A nanobody against a Hydrogenobaculum cytoplasmic protein

Our starting design is a nanobody that sits against a mostly helical surface of its target, a cytoplasmic protein from an unclassified Hydrogenobaculum. Every structure and binding effect here is a computed prediction and may be mistaken.

The target sequence is: MDKKRIENIIFKVSEMLSDPSLDMEVCEEGANPPCVKVTYTTENGSKHQKTIDIMEELSDKSDDEIAKFIVFQTEQFMEEIDSVEYSGE

The starting nanobody is: EVQLVESGGGVVQPGGSLRLSCAASGSISSIDVIAWYRQAPGKQRELVALILSPGLIMSADSVKGRFTISRVNAKDTVYLQMNSLRPEDTALYYCYMWSVRGGESLYYWGQGTLVTVSS

Folding the sequences together gives this model.
């Protein structure tokens, strides 16, 4: 899967999930599997990063389906981080 | 709003089998992700298996070959068939459904069903 396709998928993700606390970028060229790096900045300014792999099972799916998978993984990541930060109270 | 009710948990010996069910109060045909999560005492909730519509199935490495997720849209029901159960599979198991439409995501959690694997 080439970088151009992943960039198109990230664009579709931004249409589905518009959140200024999130940054997404294509992983370094040559990454195996291809991946997207997500950075989540919480309200207290802490930065948390997750790599979402686009596994081979996803490579023959549509860009919309791959984008939905990334949105799902990103929201699970945000909820996990939020839950940990607030549970330490 | 969709409500999810899990059932089928219980106490079972190592090597045994259980089938978990998750009944939804509404149609599941338009749901984008259907999943089972579990949470063991003192651990974070973890993904066990998921279905990404229209038909991609993924499982955690720890359960591959042993657990099978499935859905029957006509019954608005999701299943987790658990075979070759091990003590480390002991956890509270949650059904989860998620969809995204028009820049908005919707998600639903069940209350959980307890699975205990012990001799």
């Amino acid at each position: 899967m080439d970088k151009k396709r992943i960039e198109n998928i990230i664009f579709k993700v931004s249409e589905m999930l518009s959140d200024p606390s999130l940054d997404m970028e294509v992983c370094e060229e040559g990454a195996n599997p291809p991946c997207v790096k997500v950075t989540y900045t919480t309200e207290n300014g802490s930065k948390h990063q997750k790599t979402i792999d686009i596994m081979e099972e996803l490579s023959d799916k549509s860009d919309d389906e791959i984008a939905k998978f990334i949105v799902f993984q990103t929201e699970q990541f945000m909820e996990e981080i939020d839950s940990v930060e607030y549970s330490g109270e | 709003e969709v409500q999810l009710v899990e059932s089928g948990g219980g106490v079972v010996q190592p090597g045994g089998s259980l089938r978990l069910s998750c009944a939804a109060s509404g149609s599941i045909s338009s749901i984008d992700v259907i999943a089972w999560y579990r949470q063991a005492p003192g651990k974070q909730r973890e993904l066990v298996a998921l279905i990404l519509s229209p038909g991609l199935i993924m499982s955690a490495d720890s359960v591959k070959g042993r657990f099978t997720i499935s859905r029957v849209n006509a019954k608005d029901t999701v299943y987790l068939q658990m075979n070759s159960l091990r003590p480390e599979d002991t956890a509270l198991y949650y059904c989860y459904m998620w969809s995204v439409r028009g820049g908005e995501s919707l998600y639903y959690w069940g209350q959980g069903t307890l699975v205990t694997v012990s001799s």

Numbering runs sequentially along each chain, with no antibody scheme. All three binder loops reach the target: CDR1 meets K68 and F72, CDR2 lies against F69 and its surroundings, and CDR3 spans from M16 to Q76. Framework residue Y37 of the binder also hydrogen-bonds to target Q76. Each design is made from the best so far, which we call the template.

We begin with D32->N, L56->I, S105->D and Y107->F. Binder D32 forms a salt bridge with target K68, L56 rests on target E57 and L58, S105 hydrogen-bonds to target E75, and Y107 has no lasting contact. Given these replacements, predicted binding drops sharply. No reliable pose emerges. Removing a charge beside K68 and adding an acid beside E75 are both plausible costs, but we cannot separate them.

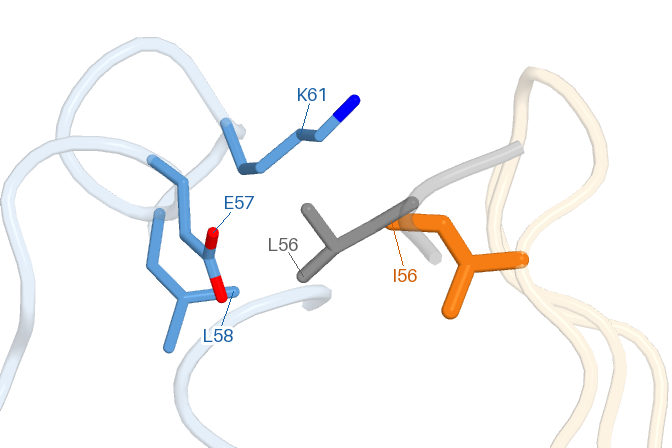
L56->I near target E57, L58 and K61, with the old side chain gray, the new one orange and target residues blue. Throughout, dashed lines are the polar contacts of just the one model drawn; the text follows the consensus of the predictions, so the two can differ.

Next come L50->I, where the leucine grazes target F72, and S105->N, at the hydrogen bond to E75. With this pair, computed affinity falls steeply. The model cannot place the binder with confidence. Both changes look mild, so side-chain shape may matter at one site or both.

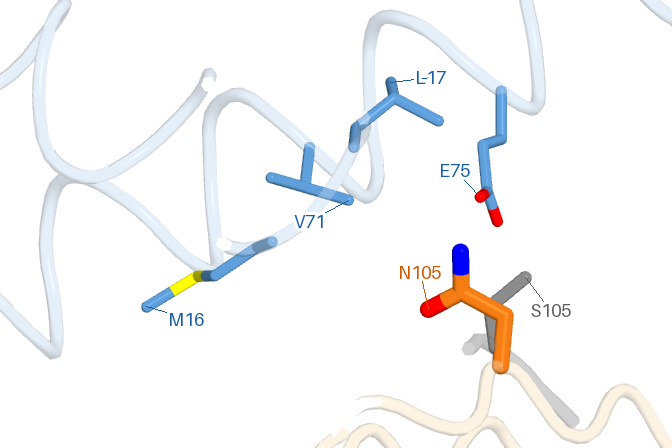
S105->N laid onto the earlier pose, with target M16, L17, V71 and E75.

Now take L50->K, S53->A, Y96->T and G103->N. Binder Y96 lies against target F72 and hydrogen-bonds to Q76, while L50, S53 and G103 only brush F72, E65 and the E15/M16 pair, respectively. This variant is predicted to bind far less tightly than the template. Its pose is uncertain. Threonine probably cannot match the tyrosine's reach, though the other replacements may contribute.

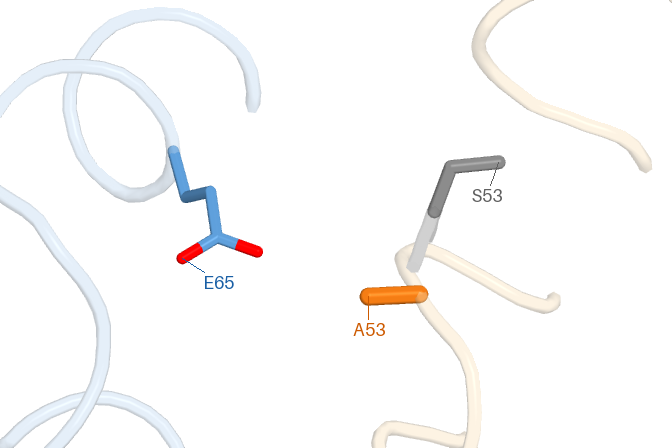
S53->A laid onto the earlier pose, beside target E65.

G55->D changes a CDR2 glycine that has no steady hold on the target. The prediction is that this makes the binder plainly more potent at binding. The aspartate forms a salt bridge with target K61, and pairing with that positive charge is the likely reason. D55 joins the template.

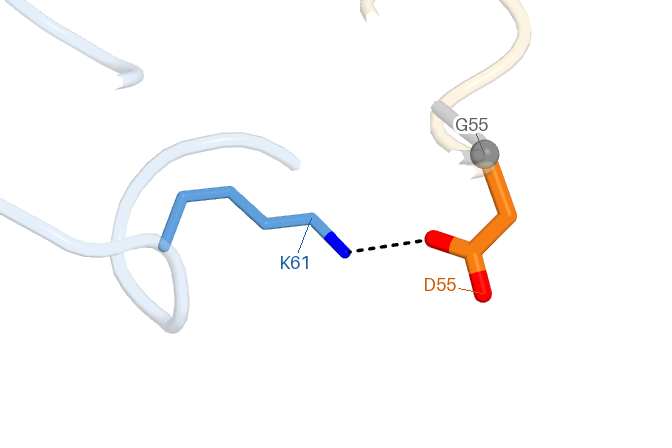
G55->D beside target K61.

The next design has V33->L, L52->Y, M58->E and G103->A. Binder V33 contacts target F72, L52 and M58 contact F69, and G103 skims E15 and M16. Adding these replacements should make binding much weaker. No dependable pose is found. Extra bulk and a new charge around two phenylalanines could each disturb the hydrophobic fit.

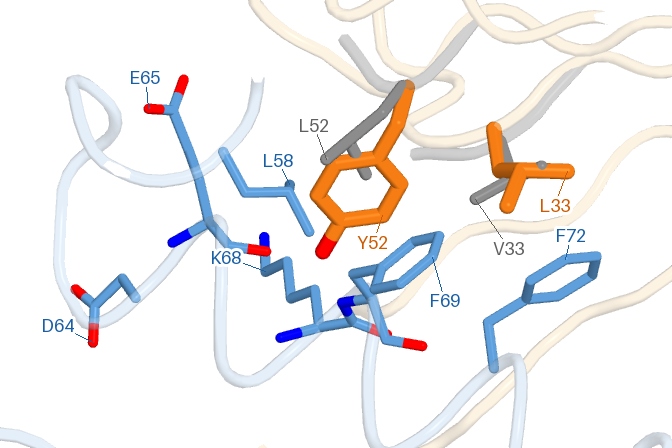
L52->Y and V33->L laid onto the earlier pose, with target residues including E65, K68, F69 and F72.

Consider D55->A, Y96->T, V100->Y and S105->F. The old residues supply, in order, the K61 salt bridge, the contacts with F72 and Q76, packing against target M16 and K68, and the E75 hydrogen bond. Modelled binding drops a long way. A55 loses K61, T96 barely reaches F72, Y100 keeps only M16, and F105 lies against target L17, V71 and E75. Elsewhere, binder L52 leaves F69, while Y37 gains F72, M58 gains M55, and R45 forms a salt bridge with target E79. These additions apparently cannot repay what is lost.

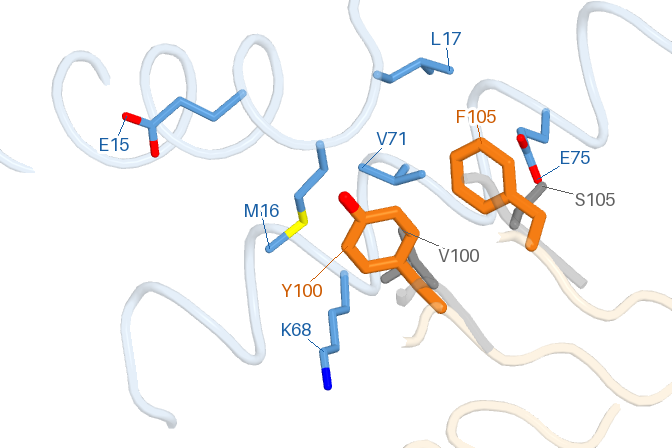
S105->F and V100->Y, with target residues including M16, L17, K68, V71 and E75.

We turn to V33->I, V100->L, G103->S and L106->E. The valines touch F72 and the M16/K68 pair, respectively, G103 grazes E15 and M16, and L106 makes no stable contact. Predicted affinity stays about where it was. I33 keeps F72, L100 keeps M16 and trades K68 for V71, and S103 and E106 engage no more than their predecessors. Similar packing probably explains the tie, and the template stands.

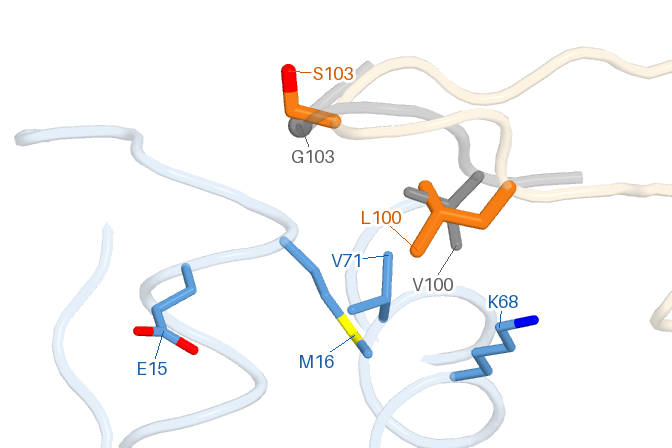
V100->L and G103->S near target E15, M16, K68 and V71.

S105->R replaces the serine that hydrogen-bonds to target E75. This variant is expected to bind plainly less tightly than the template. Yet the arginine forms a salt bridge with E75, rests against E75 and L17, and hydrogen-bonds to the M16 backbone. Those contacts do not explain the loss, although confining a long, flexible side chain may carry a cost.

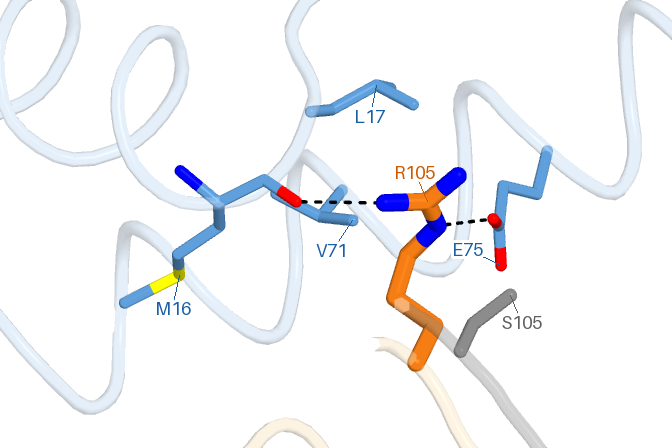
S105->R among target M16, L17, V71 and E75.

Now we pair D55->T with W98->Y. Binder D55 bridges to target K61, and W98 covers V71 and F72 while hydrogen-bonding to E75. The model suggests a far less potent binder. It finds no convincing pose. Threonine lacks the charge, and tyrosine has a smaller ring with a differently placed donor, so either could be responsible.

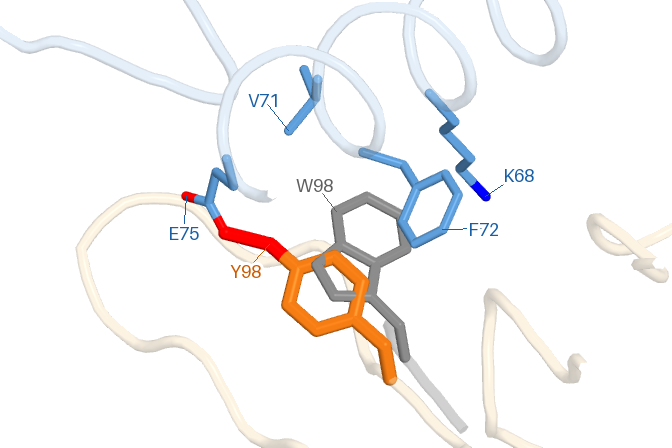
W98->Y near target K68, V71, F72 and E75.

V33->I comes with E104->V, changing a valine against target F72 and a glutamate that just reaches M16. Adding these should make binding little different. I33 still meets F72 and V104 still only brushes M16, which fits the level result. Neither is kept.

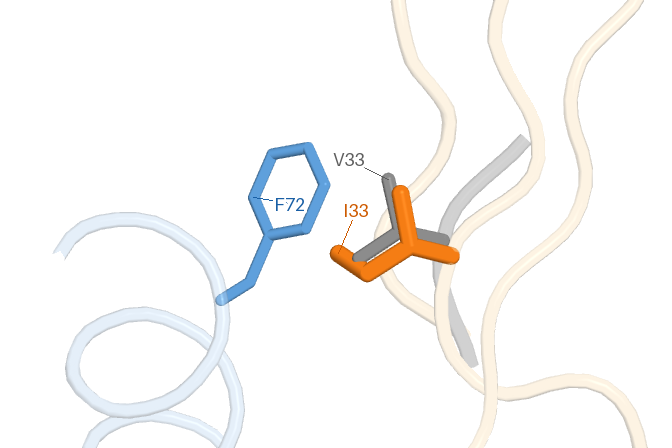
V33->I beside target F72.

In L50->D with V100->I, the leucine lightly touches target F72 and the valine sits against M16 and K68. Given this pair, predicted binding plainly drops. I100 retains both partners, while D50 has no steady contact. Suspicion falls on the aspartate, a charge placed near an aromatic surface, but it is not tested alone.

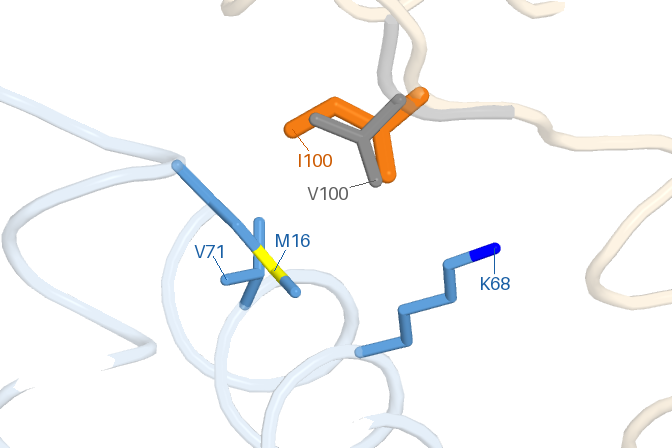
V100->I near target M16, K68 and V71.

D32->I and Y96->E alter the K68 salt bridge and the tyrosine that meets F72 and Q76. With them, computed affinity falls heavily. The binder has no trustworthy placement. Isoleucine cannot pair with a lysine's charge, and glutamate offers no ring to F72, so both may hurt.

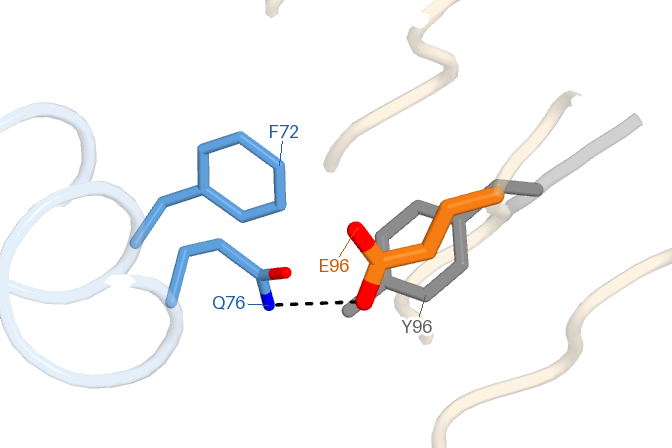
Y96->E beside target F72 and Q76.

G103->T and E104->V change neighboring CDR3 residues that both graze target M16, the glycine also brushing E15. This variant is predicted to bind plainly more tightly than the template. T103 now packs against M16, while V104 has no lasting contact. Threonine's methyl group may suit the methionine, and V104 brought no gain in its earlier pairing, but neither replacement is isolated. Both enter the template.

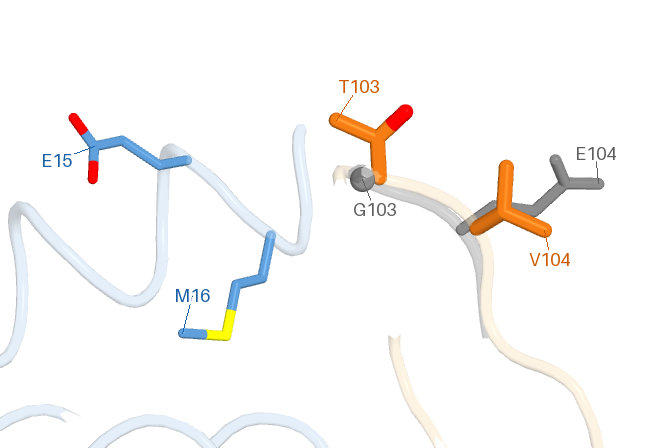
G103->T and E104->V near target E15 and M16.

V100->I now appears alone, at the valine against target M16 and K68. It is expected to leave the binder about equally potent. Isoleucine keeps the same partners, so its extra carbon seems to add little, and we retain valine. This also supports our suspicion of D50 in the earlier pair.

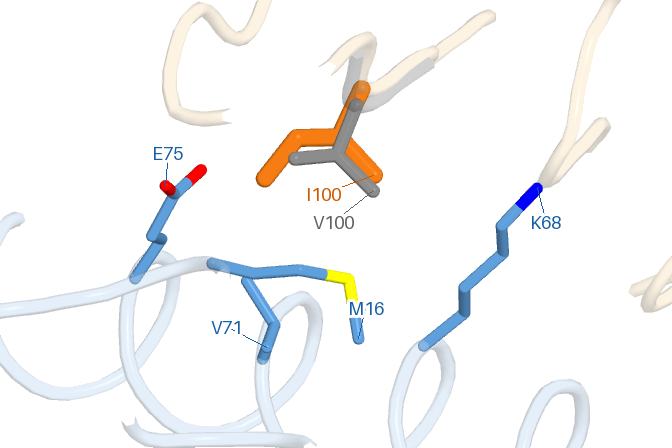
V100->I among target M16, K68, V71 and E75.

V33->I likewise appears alone, at the contact with target F72. It should make essentially no difference to binding. The contact persists, suggesting room for either branched side chain. The template is unchanged.

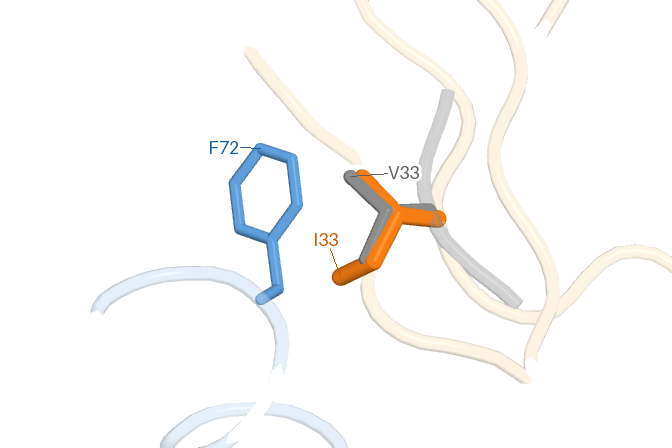
V33->I against target F72.

Then come D32->N and Y96->W, where the old residues hold K68 and the F72/Q76 pair, respectively. Predicted binding drops greatly. No credible pose remains. Asparagine removes the charge, and tryptophan adds bulk while losing the hydroxyl, but we cannot apportion the loss.

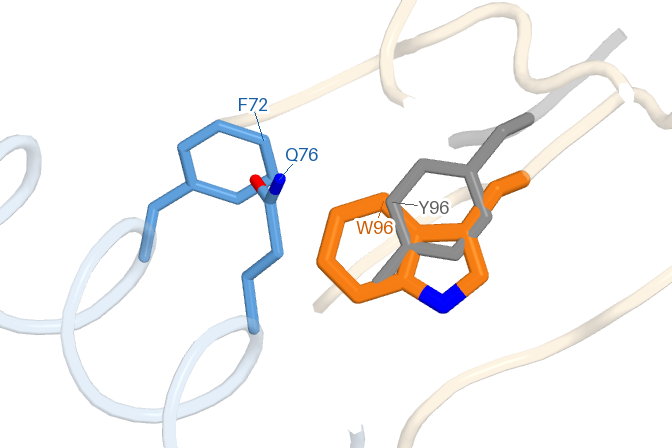
Y96->W beside target F72 and Q76.

Another design combines S53->G, I57->T, V100->I and L106->T. Binder S53 skims target E65, V100 meets M16 and K68, and I57 and L106 have no steady partners. With these replacements, modelled affinity plainly rises. The contacts at these positions are unchanged and do not explain why. Since I100 alone is neutral, the other replacements or the combination may help, perhaps through loop shape. All are carried forward.

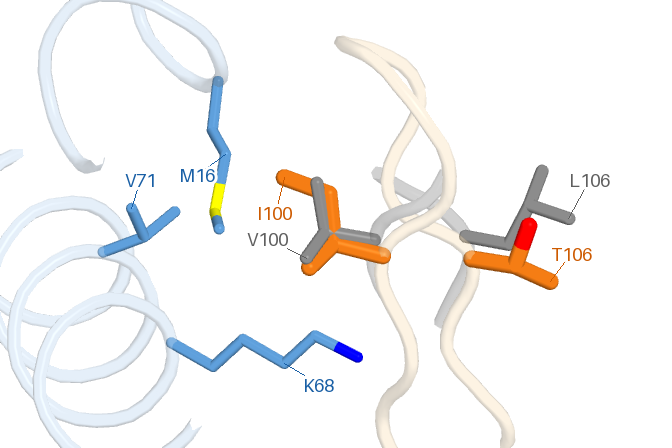
V100->I and L106->T, with target M16, K68 and V71.

V33->M changes the valine resting on target F72. This variant is predicted to bind far less tightly than the template. Methionine reaches F69 as well as F72. Since the more compact isoleucine is tolerated, the longer chain may crowd this site despite the added contact.

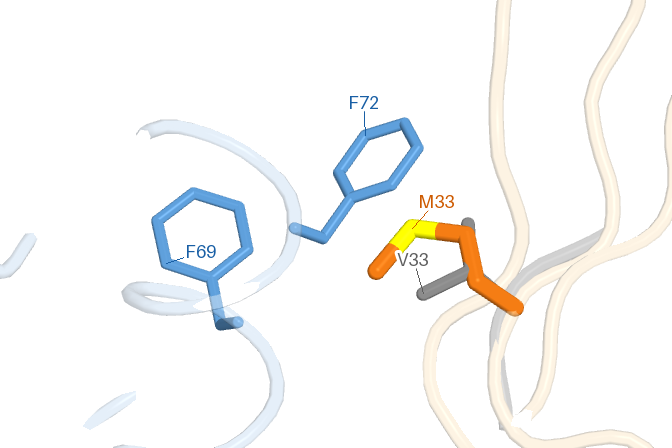
V33->M beside target F69 and F72.

The best design overall therefore carries S53->G, G55->D, I57->T, V100->I, G103->T, E104->V and L106->T. It has a confidently modelled interface and is predicted to bind far better than the start.

Its sequence is: EVQLVESGGGVVQPGGSLRLSCAASGSISSIDVIAWYRQAPGKQRELVALILGPDLTMSADSVKGRFTISRVNAKDTVYLQMNSLRPEDTALYYCYMWSIRGTVSTYYWGQGTLVTVSS

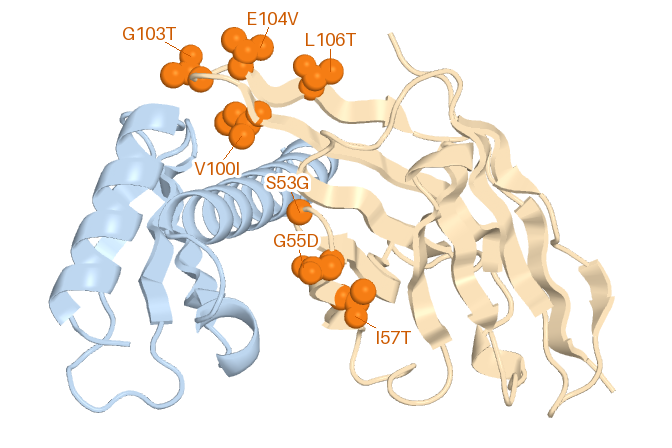
The final complex, with the target pale blue, the binder pale orange and side chains that differ from the start as orange spheres.

So what does this target want? The predictions favor a closely fitted hydrophobic center around target F69, V71 and F72. On the binder, that means valine or isoleucine at 33, L52 and M58 against F69, and the rings of Y96 and W98, which also hydrogen-bond to Q76 and E75. Y37 adds to the hold on Q76, and L56 rests on target E57, L58 and K61.

Around that center, they favor acids at binder 32 and 55, facing target K68 and K61, and a small serine at 105 for E75. Target M16 suits a branched hydrophobic residue at 100 and probably threonine at 103. Binder R101 lies near the like charge of K68, and changing it is untested.

The predictions argue against methionine at 33 and arginine at 105, each tested alone, and probably against a charge at 50. Designs that replace D32, Y96 or W98 all fare badly, though always with other replacements present. On this surface, the model favors complementary charge and side chains of the right size, and extra contacts alone do not ensure tighter predicted binding.